Target, a carboxypeptidase regulatory-like domain-containing protein from Planctomycetaceae: MNSFIRPRLAGAVLLALFISAGCGGKSEDLPETVAVSGVVTYKGNPVPEATIMLYPVQGRKPASGRSDAEGKFTLTTFNKDDGALPGEHQVTVNAFQSTPEGVSMKSSIPTKYSNPSSSPLKVTVSETEPELKLELTD

Starting design, an 83-residue helical minibinder: SLMDEIMDTLEYVMNKPDLTPKEMKRAHRRLQRLLKKAKRIAKKTKDKELIKEFKDFLKSKRFLMAYQLFIGLYNYYKMLYGN

The two are predicted to dock like this:
């Protein structure tokens, strides 16, 4: 009887944030998404604990995901792990972490990837390409 | 506490459904001031428990998720509306 309550709080918060960002999106008539997963690496090494954002060129609702210890992520737009809207997206990767020396924040990757205006990453989301490989360089 | 003020700032933008560009810019400025204040306190204090608590806070999943999302939203607003 108590098996389903606590894990949902974290998921509900994330869903609420992205739902509110969509201009007038409705839970009953959500646009179709394509399930998408991927891996992010920097100079061949996984990028853990990073936020990946996909900003659709022709849509209104970004997809987001968080990379694990192996740099693997899944994307959510409306409901957990439902993927992204089909079509072209501008991609950002945000890997700001606290520094071991103090209370400052430092990116483990070039900061151009964290800004949609400077990120060179573009992907096309389609059912034929279900896995993204984000290979970051200097 | 300073850590509470930081989290309140981060979560304010995440929970506000009709966030304006001006509100986003103000929230970003406030966050930067709070983080700078935290850095100064951490360098000056001799309270070992406070330093450890703050380091643990900055490494926490809750803070890192909120911080990374906040920066992403800020940069997205800059792209849409300019600075």
């Amino acid at each position: 009887m108590n098996s389903f309550i606590r894990p949902r709080l974290a998921g509900a918060v994330l869903l609420a944030l992205f739902i509110s960002a969509g201009c007038g999106g409705k839970s009953e008539d959500l646009p179709e998404t394509v399930a998408v997963s991927g891996v992010v690496t920097y100079k061949g090494n996984p990028v853990p604990e990073a936020t990946i954002m996909l900003y659709p060129v022709q849509g209104r609702k970004p997809a987001s995901g968080r990379s694990d210890a192996e740099g693997k992520f899944t994307l959510t737009t409306f409901n957990k792990d439902d993927g992204a809207l089909p079509g072209e997206h501008q991609v950002t990767v945000n890997a700001f972490q606290s520094t071991p020396e103090g209370v400052s924040m430092k990116s483990s990757i070039p900061t151009k990837y964290s800004n949609p205006s400077s990120s060179p990453l573009k992907v096309t989301v389609s059912e034929t390409e279900p896995e993204l490989k984000l290979e970051l360089t200097d | 506490s300073l850590m509470d003020e930081i989290m309140d700032t981060l979560e304010y933008v995440m929970n506000k459904p009709d966030l304006t560009p001006k509100e986003m810019k103000r929230a970003h400025r406030r966050l930067q001031r709070l983080l700078k204040k935290a850095k100064r306190i951490a360098k000056k204090t001799k309270d070992k428990e406070l330093i450890k608590e703050f380091k643990d806070f900055l490494k926490s999943k809750r803070f890192l998720m909120a911080y990374q999302l906040f920066i992403g939203l800020y940069n997205y607003y800059k792209m849409l509306y300019g600075n």

The site lay across the target's strands, including T51, Y55, R66, N94, F96 and M105, and extended to the loops carrying V103 and P116. The binder laid helix 4 on the strands, while helices 2 and 3 met the V103 loop. All structures, and all judgments of whether binding rose, fell or held, were computed rather than measured. Each trial made replacements in the parent, the best binder up to that point.

Trial 1 made M65W in helix 4, where methionine rested against target R66. The predicted grip neither tightened nor loosened appreciably, and the parent stood. Tryptophan still lay on R66, but binder Q68 lost its hydrogen bond to that arginine, and binder K39 and F54 left target V103. There seemed to be room for bulk but no net reward.

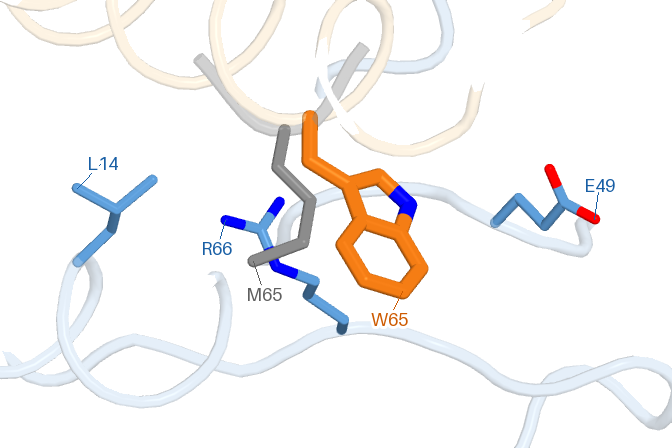
M65W beside target E49 and R66, with the old side chain gray, the new one orange and target residues blue. These views use one predicted model apiece and draw its polar contacts as dashes; the text goes by what most predictions agree on, which may be fewer bonds.

Trial 2 made P17N at a loop proline with no lasting target contact. The variant was roughly level with the parent in computed affinity and was not kept. Asparagine only grazed target I19, the binder shifted, and its K39 left target V103.

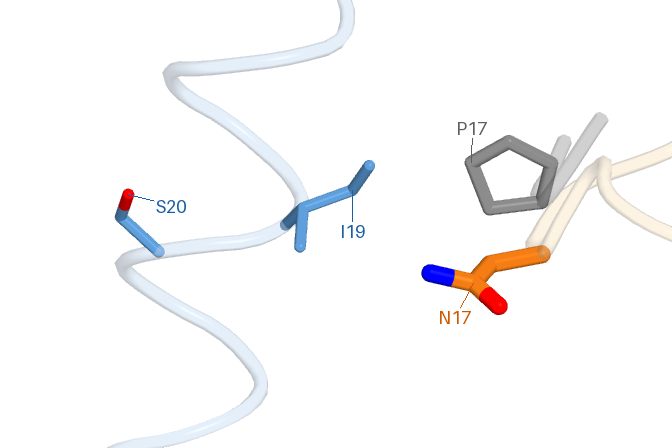
P17N near target I19 and S20.

Trial 3 paired M14G with Q68H. M14, in helix 1, only brushed target L17. Q68, in helix 4, hydrogen-bonded to the backbone of target E49, T51 and F96 and to the T51 and R66 side chains, and lay against N94. Modelled recognition about equalled that of the parent, which stayed. Glycine made no stable contact, while histidine kept bonds to target T51 and the F96 backbone, perhaps enough to stand in for glutamine.

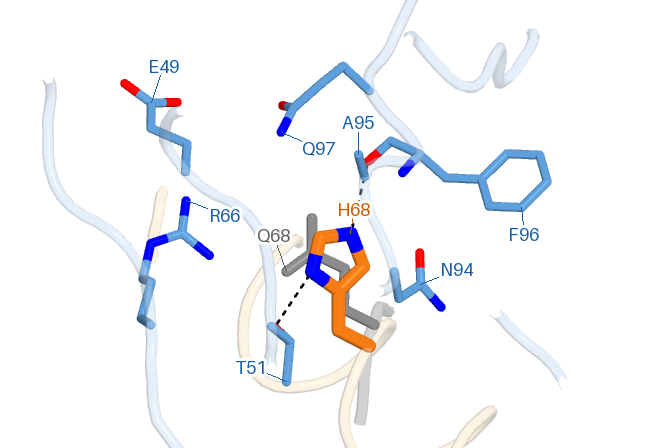
Q68H among target E49, T51, R66, N94 and F96.

Trial 4 made Y67I in helix 4, where tyrosine sat against target F96 and M105. Predicted binding was reduced, and the replacement was dropped. The variant could not be placed reliably, but a short, branched side chain probably could not cover these nonpolar residues as tyrosine had.

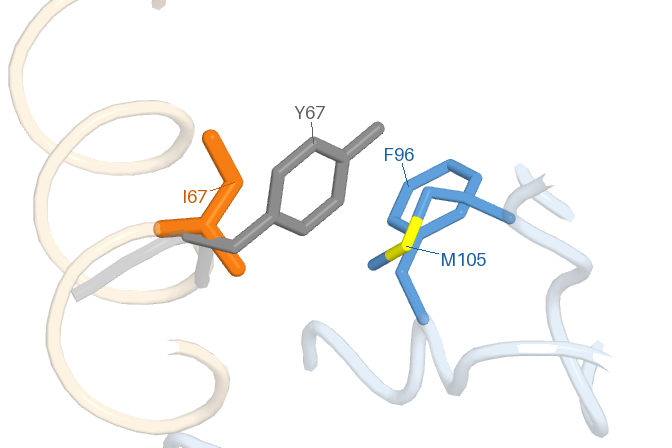
Y67I beside target F96 and M105.

Trial 5 combined L64D and Y76L in helix 4, whose old residues touched target Q97 and Y55, respectively. The pair was computed to be strongly affinity-reducing and was discarded. No dependable pose emerged. Burying a charge or losing an aromatic contact could each have been responsible.

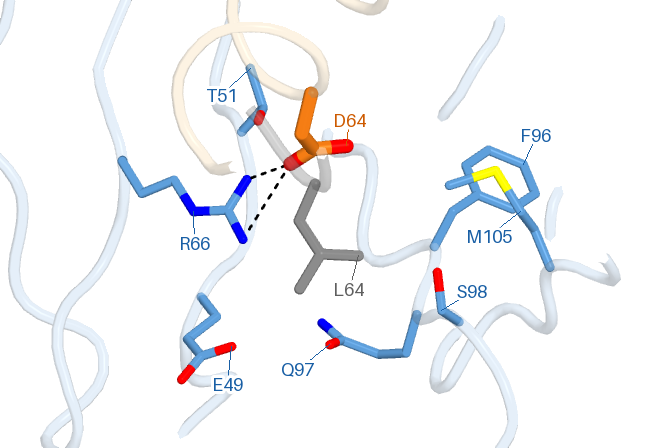
L64D near target F96, Q97, S98 and M105.

Trial 6 made A42Y, Y67V and M79V. A42, in helix 2, touched target V103, Y67 met target F96 and M105, and M79, in helix 4, met target P116. The predicted grip loosened, so the parent remained. The new contacts were uncertain. The loss resembled that with Y67I, although the other replacements may have contributed.

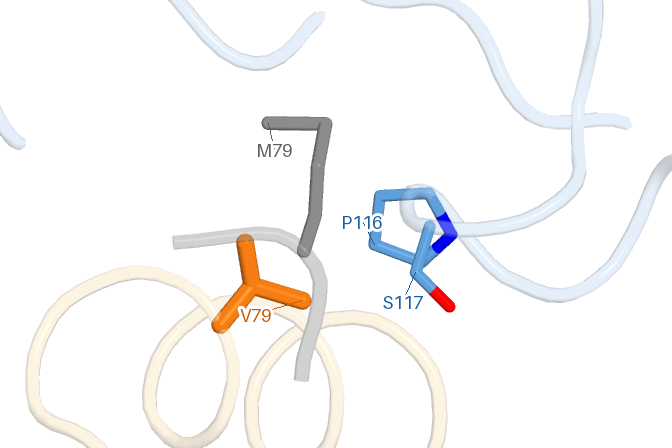
M79V beside target P116 and S117.

Trial 7 joined Q68N, shortening the hydrogen-bonding glutamine, with G72E, at a helix 4 glycine whose backbone bonded to target Y55. The variant showed a large loss in computed affinity and was set aside. It had no trustworthy pose. Glutamate may have crowded a close approach to the strands, or asparagine may have fallen short of glutamine's partners.

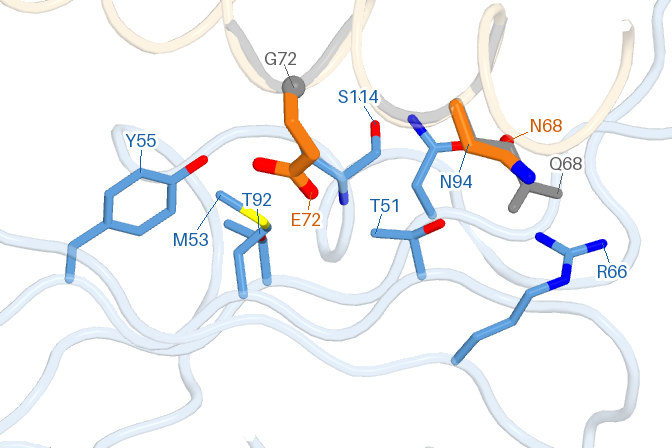
Q68N and G72E, laid onto the earlier design's pose, near target T51, M53, Y55 and N94.

Trial 8 made M65A, trimming the methionine that lay on target R66. The replacement boosted predicted binding, and this variant became the parent. Alanine still touched R66, binder K55 gained target G102, and binder F54 left target V103. Since tryptophan had been tolerated, size alone was an unlikely explanation. Alanine may have steadied the helix while keeping the contact.

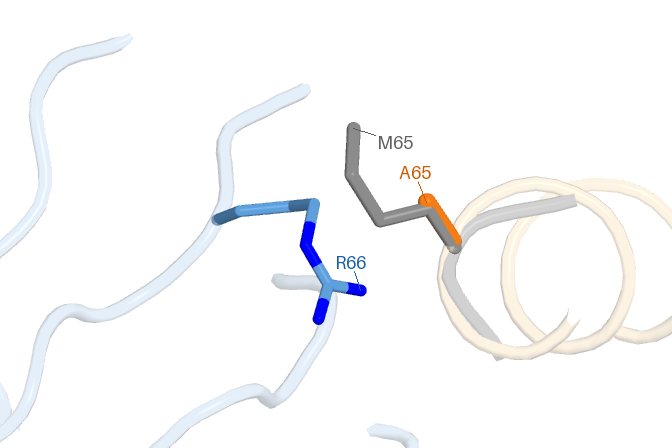
M65A beside target R66, with the old binder laid onto the new pose.

Trial 9 made Y76R at the tyrosine resting on target Y55. Modelled recognition was about equal to the parent's, and the replacement was not retained. The pose moved, with arginine against target Y55 and P116. Its long chain and flat tip plausibly substituted for the ring.

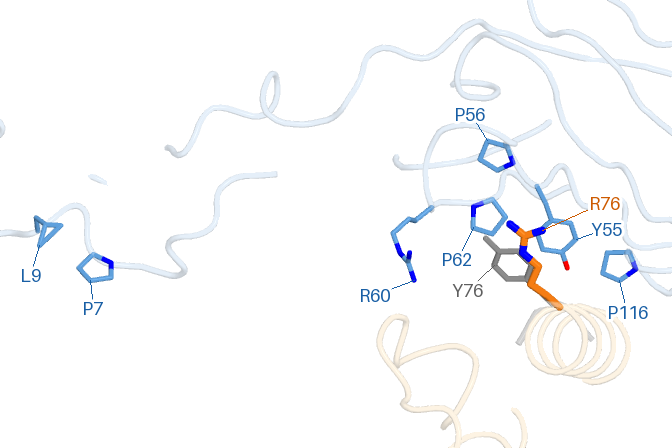
Y76R among target Y55, P62 and P116.

Trial 10 combined M14V and P17D, at positions that had no persistent target contact in this parent. Predicted binding was enhanced, and both were carried forward. Valine stayed off the target, while aspartate just reached target K61. Binder L73 gained target M53, though binder K55 and Y67 lost target G102 and F96, respectively. Attraction to the lysine was a plausible contribution, but neither replacement was tested alone.

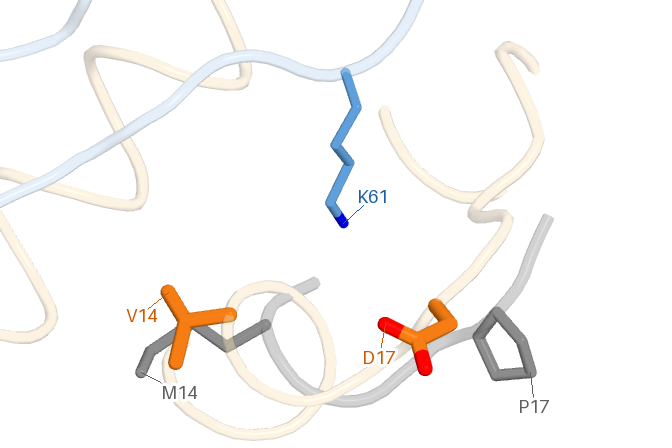
P17D and M14V, shown with target K61.

Trial 11 made Q68T and L69Q, at the glutamine bonded across the target's strands and the neighboring leucine on target M53. The pair was predicted to be sharply affinity-reducing and was dropped. Threonine touched target N94 and F96 and bonded to T51, but lost the bonds to the backbone and R66. The new glutamine only skimmed target T51, M53 and S64. Lost hydrogen bonds and poorer nonpolar packing may both have mattered.

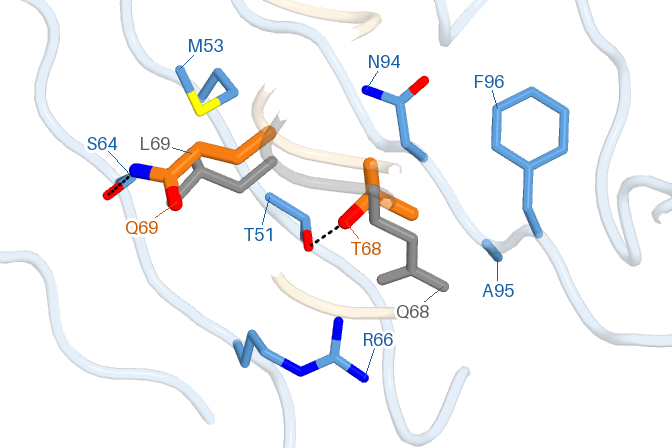
Q68T and L69Q among target T51, M53, S64, N94 and F96.

Trial 12 made L58Y in helix 3, where leucine touched target V103. The modelled grip scarcely changed, and the parent stood. Tyrosine covered target G102 and V103, and binder Y67 regained target F96, while binder K39 left V103. These changes may have offset one another.

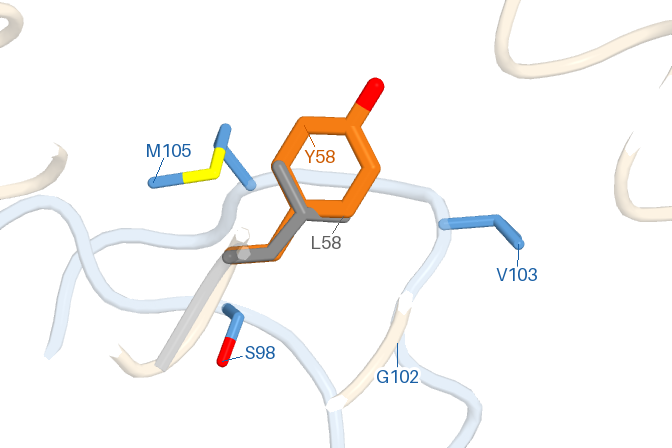
L58Y near target G102, V103 and M105.

Trial 13 made K39R in helix 2, where lysine leaned on target V103. Expected affinity was on a par with the parent's, so lysine stayed. Arginine held the same contact, as suited another long, positive side chain. Binder A42, K55 and Y67 picked up contacts without evident benefit.

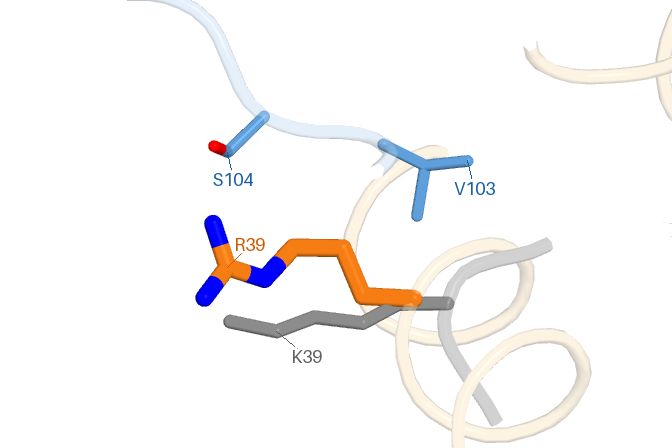
K39R beside target V103 and S104.

Trial 14 made Q68I, replacing the side chain bonded to target E49, T51, R66 and F96. It severely impaired predicted binding and was rejected. Isoleucine lay against target T51 and N94 without hydrogen bonds. The binder shifted, gaining some contacts, but its K39 and L58 left target V103 and its F63 left target M105. Branched, nonpolar bulk probably covered polar groups that it could not satisfy.

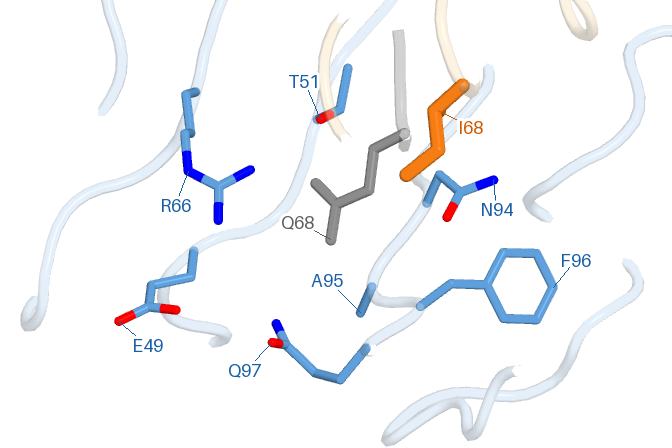
Q68I among target E49, T51, R66, N94 and F96.

Trial 15 made Y67F, removing the hydroxyl from a ring that touched target M105 in this parent. Computed recognition was poorer, and tyrosine was kept. Phenylalanine reached both target F96 and M105, so the contacts did not explain the loss. The hydroxyl apparently mattered, though no bonding partner was seen.

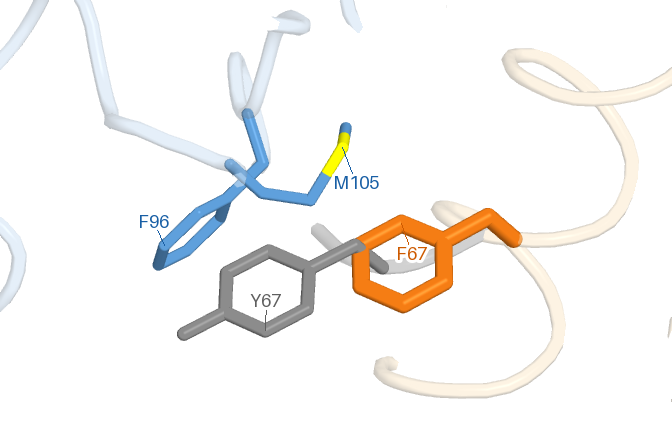
Y67F beside target F96 and M105.

Trial 16 combined F54L, L58Y and Y76W. F54, in helix 3, had no stable target contact, L58 touched target V103, and Y76 met target Y55 and P62. Predicted binding was enhanced, and all three entered the parent. Leucine grazed target V103, tyrosine met V103 and M105, and tryptophan spread over Y55, P56 and P62. Other contacts were both gained and lost. Broader aromatic packing may have helped, but L58Y alone had been about neutral, and the gain could not be assigned to one replacement.

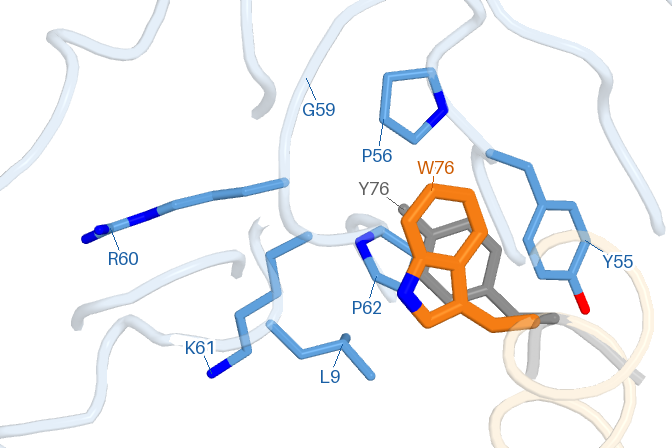
Y76W near target Y55, P56 and P62, with the old binder laid onto the new pose.

Trial 17 made Q68G, removing the side chain that bonded to target E49, T51, R66 and F96 and touched N94. The replacement was computed to be affinity-enhancing and was kept. The glycine backbone hydrogen-bonded to target N94, binder Y67 regained target F96, and binder L64 left target Q97. This was perhaps a tight, polar spot where a side chain had to pay for its bulk with hydrogen bonds. On that reading, glutamine and histidine could do so, isoleucine could not, and glycine avoided the cost.

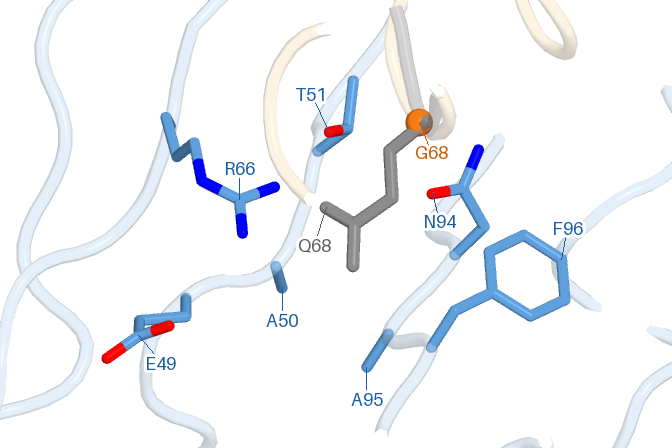
Q68G among target E49, T51, R66, N94 and F96.

The best design carried M14V, P17D, F54L, L58Y, M65A, Q68G and Y76W. It was predicted to bind far better than the start, with a confidently modelled interface.

Its sequence: SLMDEIMDTLEYVVNKDDLTPKEMKRAHRRLQRLLKKAKRIAKKTKDKELIKELKDFYKSKRFLAAYGLFIGLYNWYKMLYGN

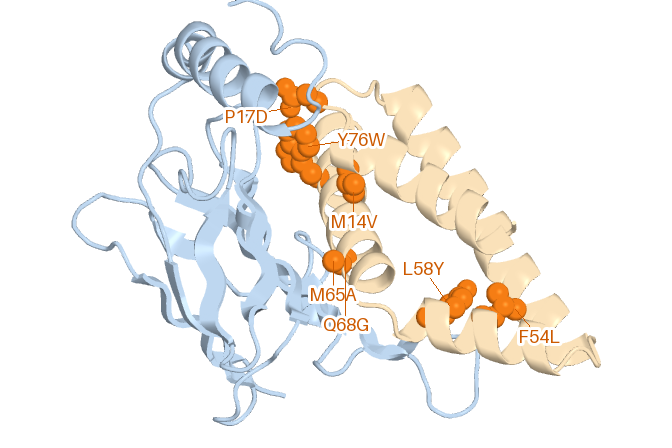
The whole final complex, with the target pale blue, the binder pale orange and side chains that differ from the start as orange spheres.

The predictions favored a binder whose helix 4 carried the interface, with small residues facing the strands: alanine at 65 against target R66, and glycines at 68 and 72 whose backbones bonded to target N94 and Y55. Larger side chains surrounded them. Tyrosine at 67 covered target F96 and M105, leucine at 69 met target M53, tryptophan at 76 lay on target Y55 and R60 to P62, and methionine at 79 reached target P116. Binder F63, L64 and I71 added nonpolar packing, and N75 bonded to the target S114 backbone.

Beyond that helix, binder A42, L54 and Y58 gathered around target V103, and binder D17 formed a salt bridge with target K61, although their separate benefits were not established. The predictions argued against replacing Y67, even with phenylalanine, and against branched, nonpolar bulk at 68. Charged or polar replacements at 64, 69 and 72 also looked risky, though each was seen only alongside another change.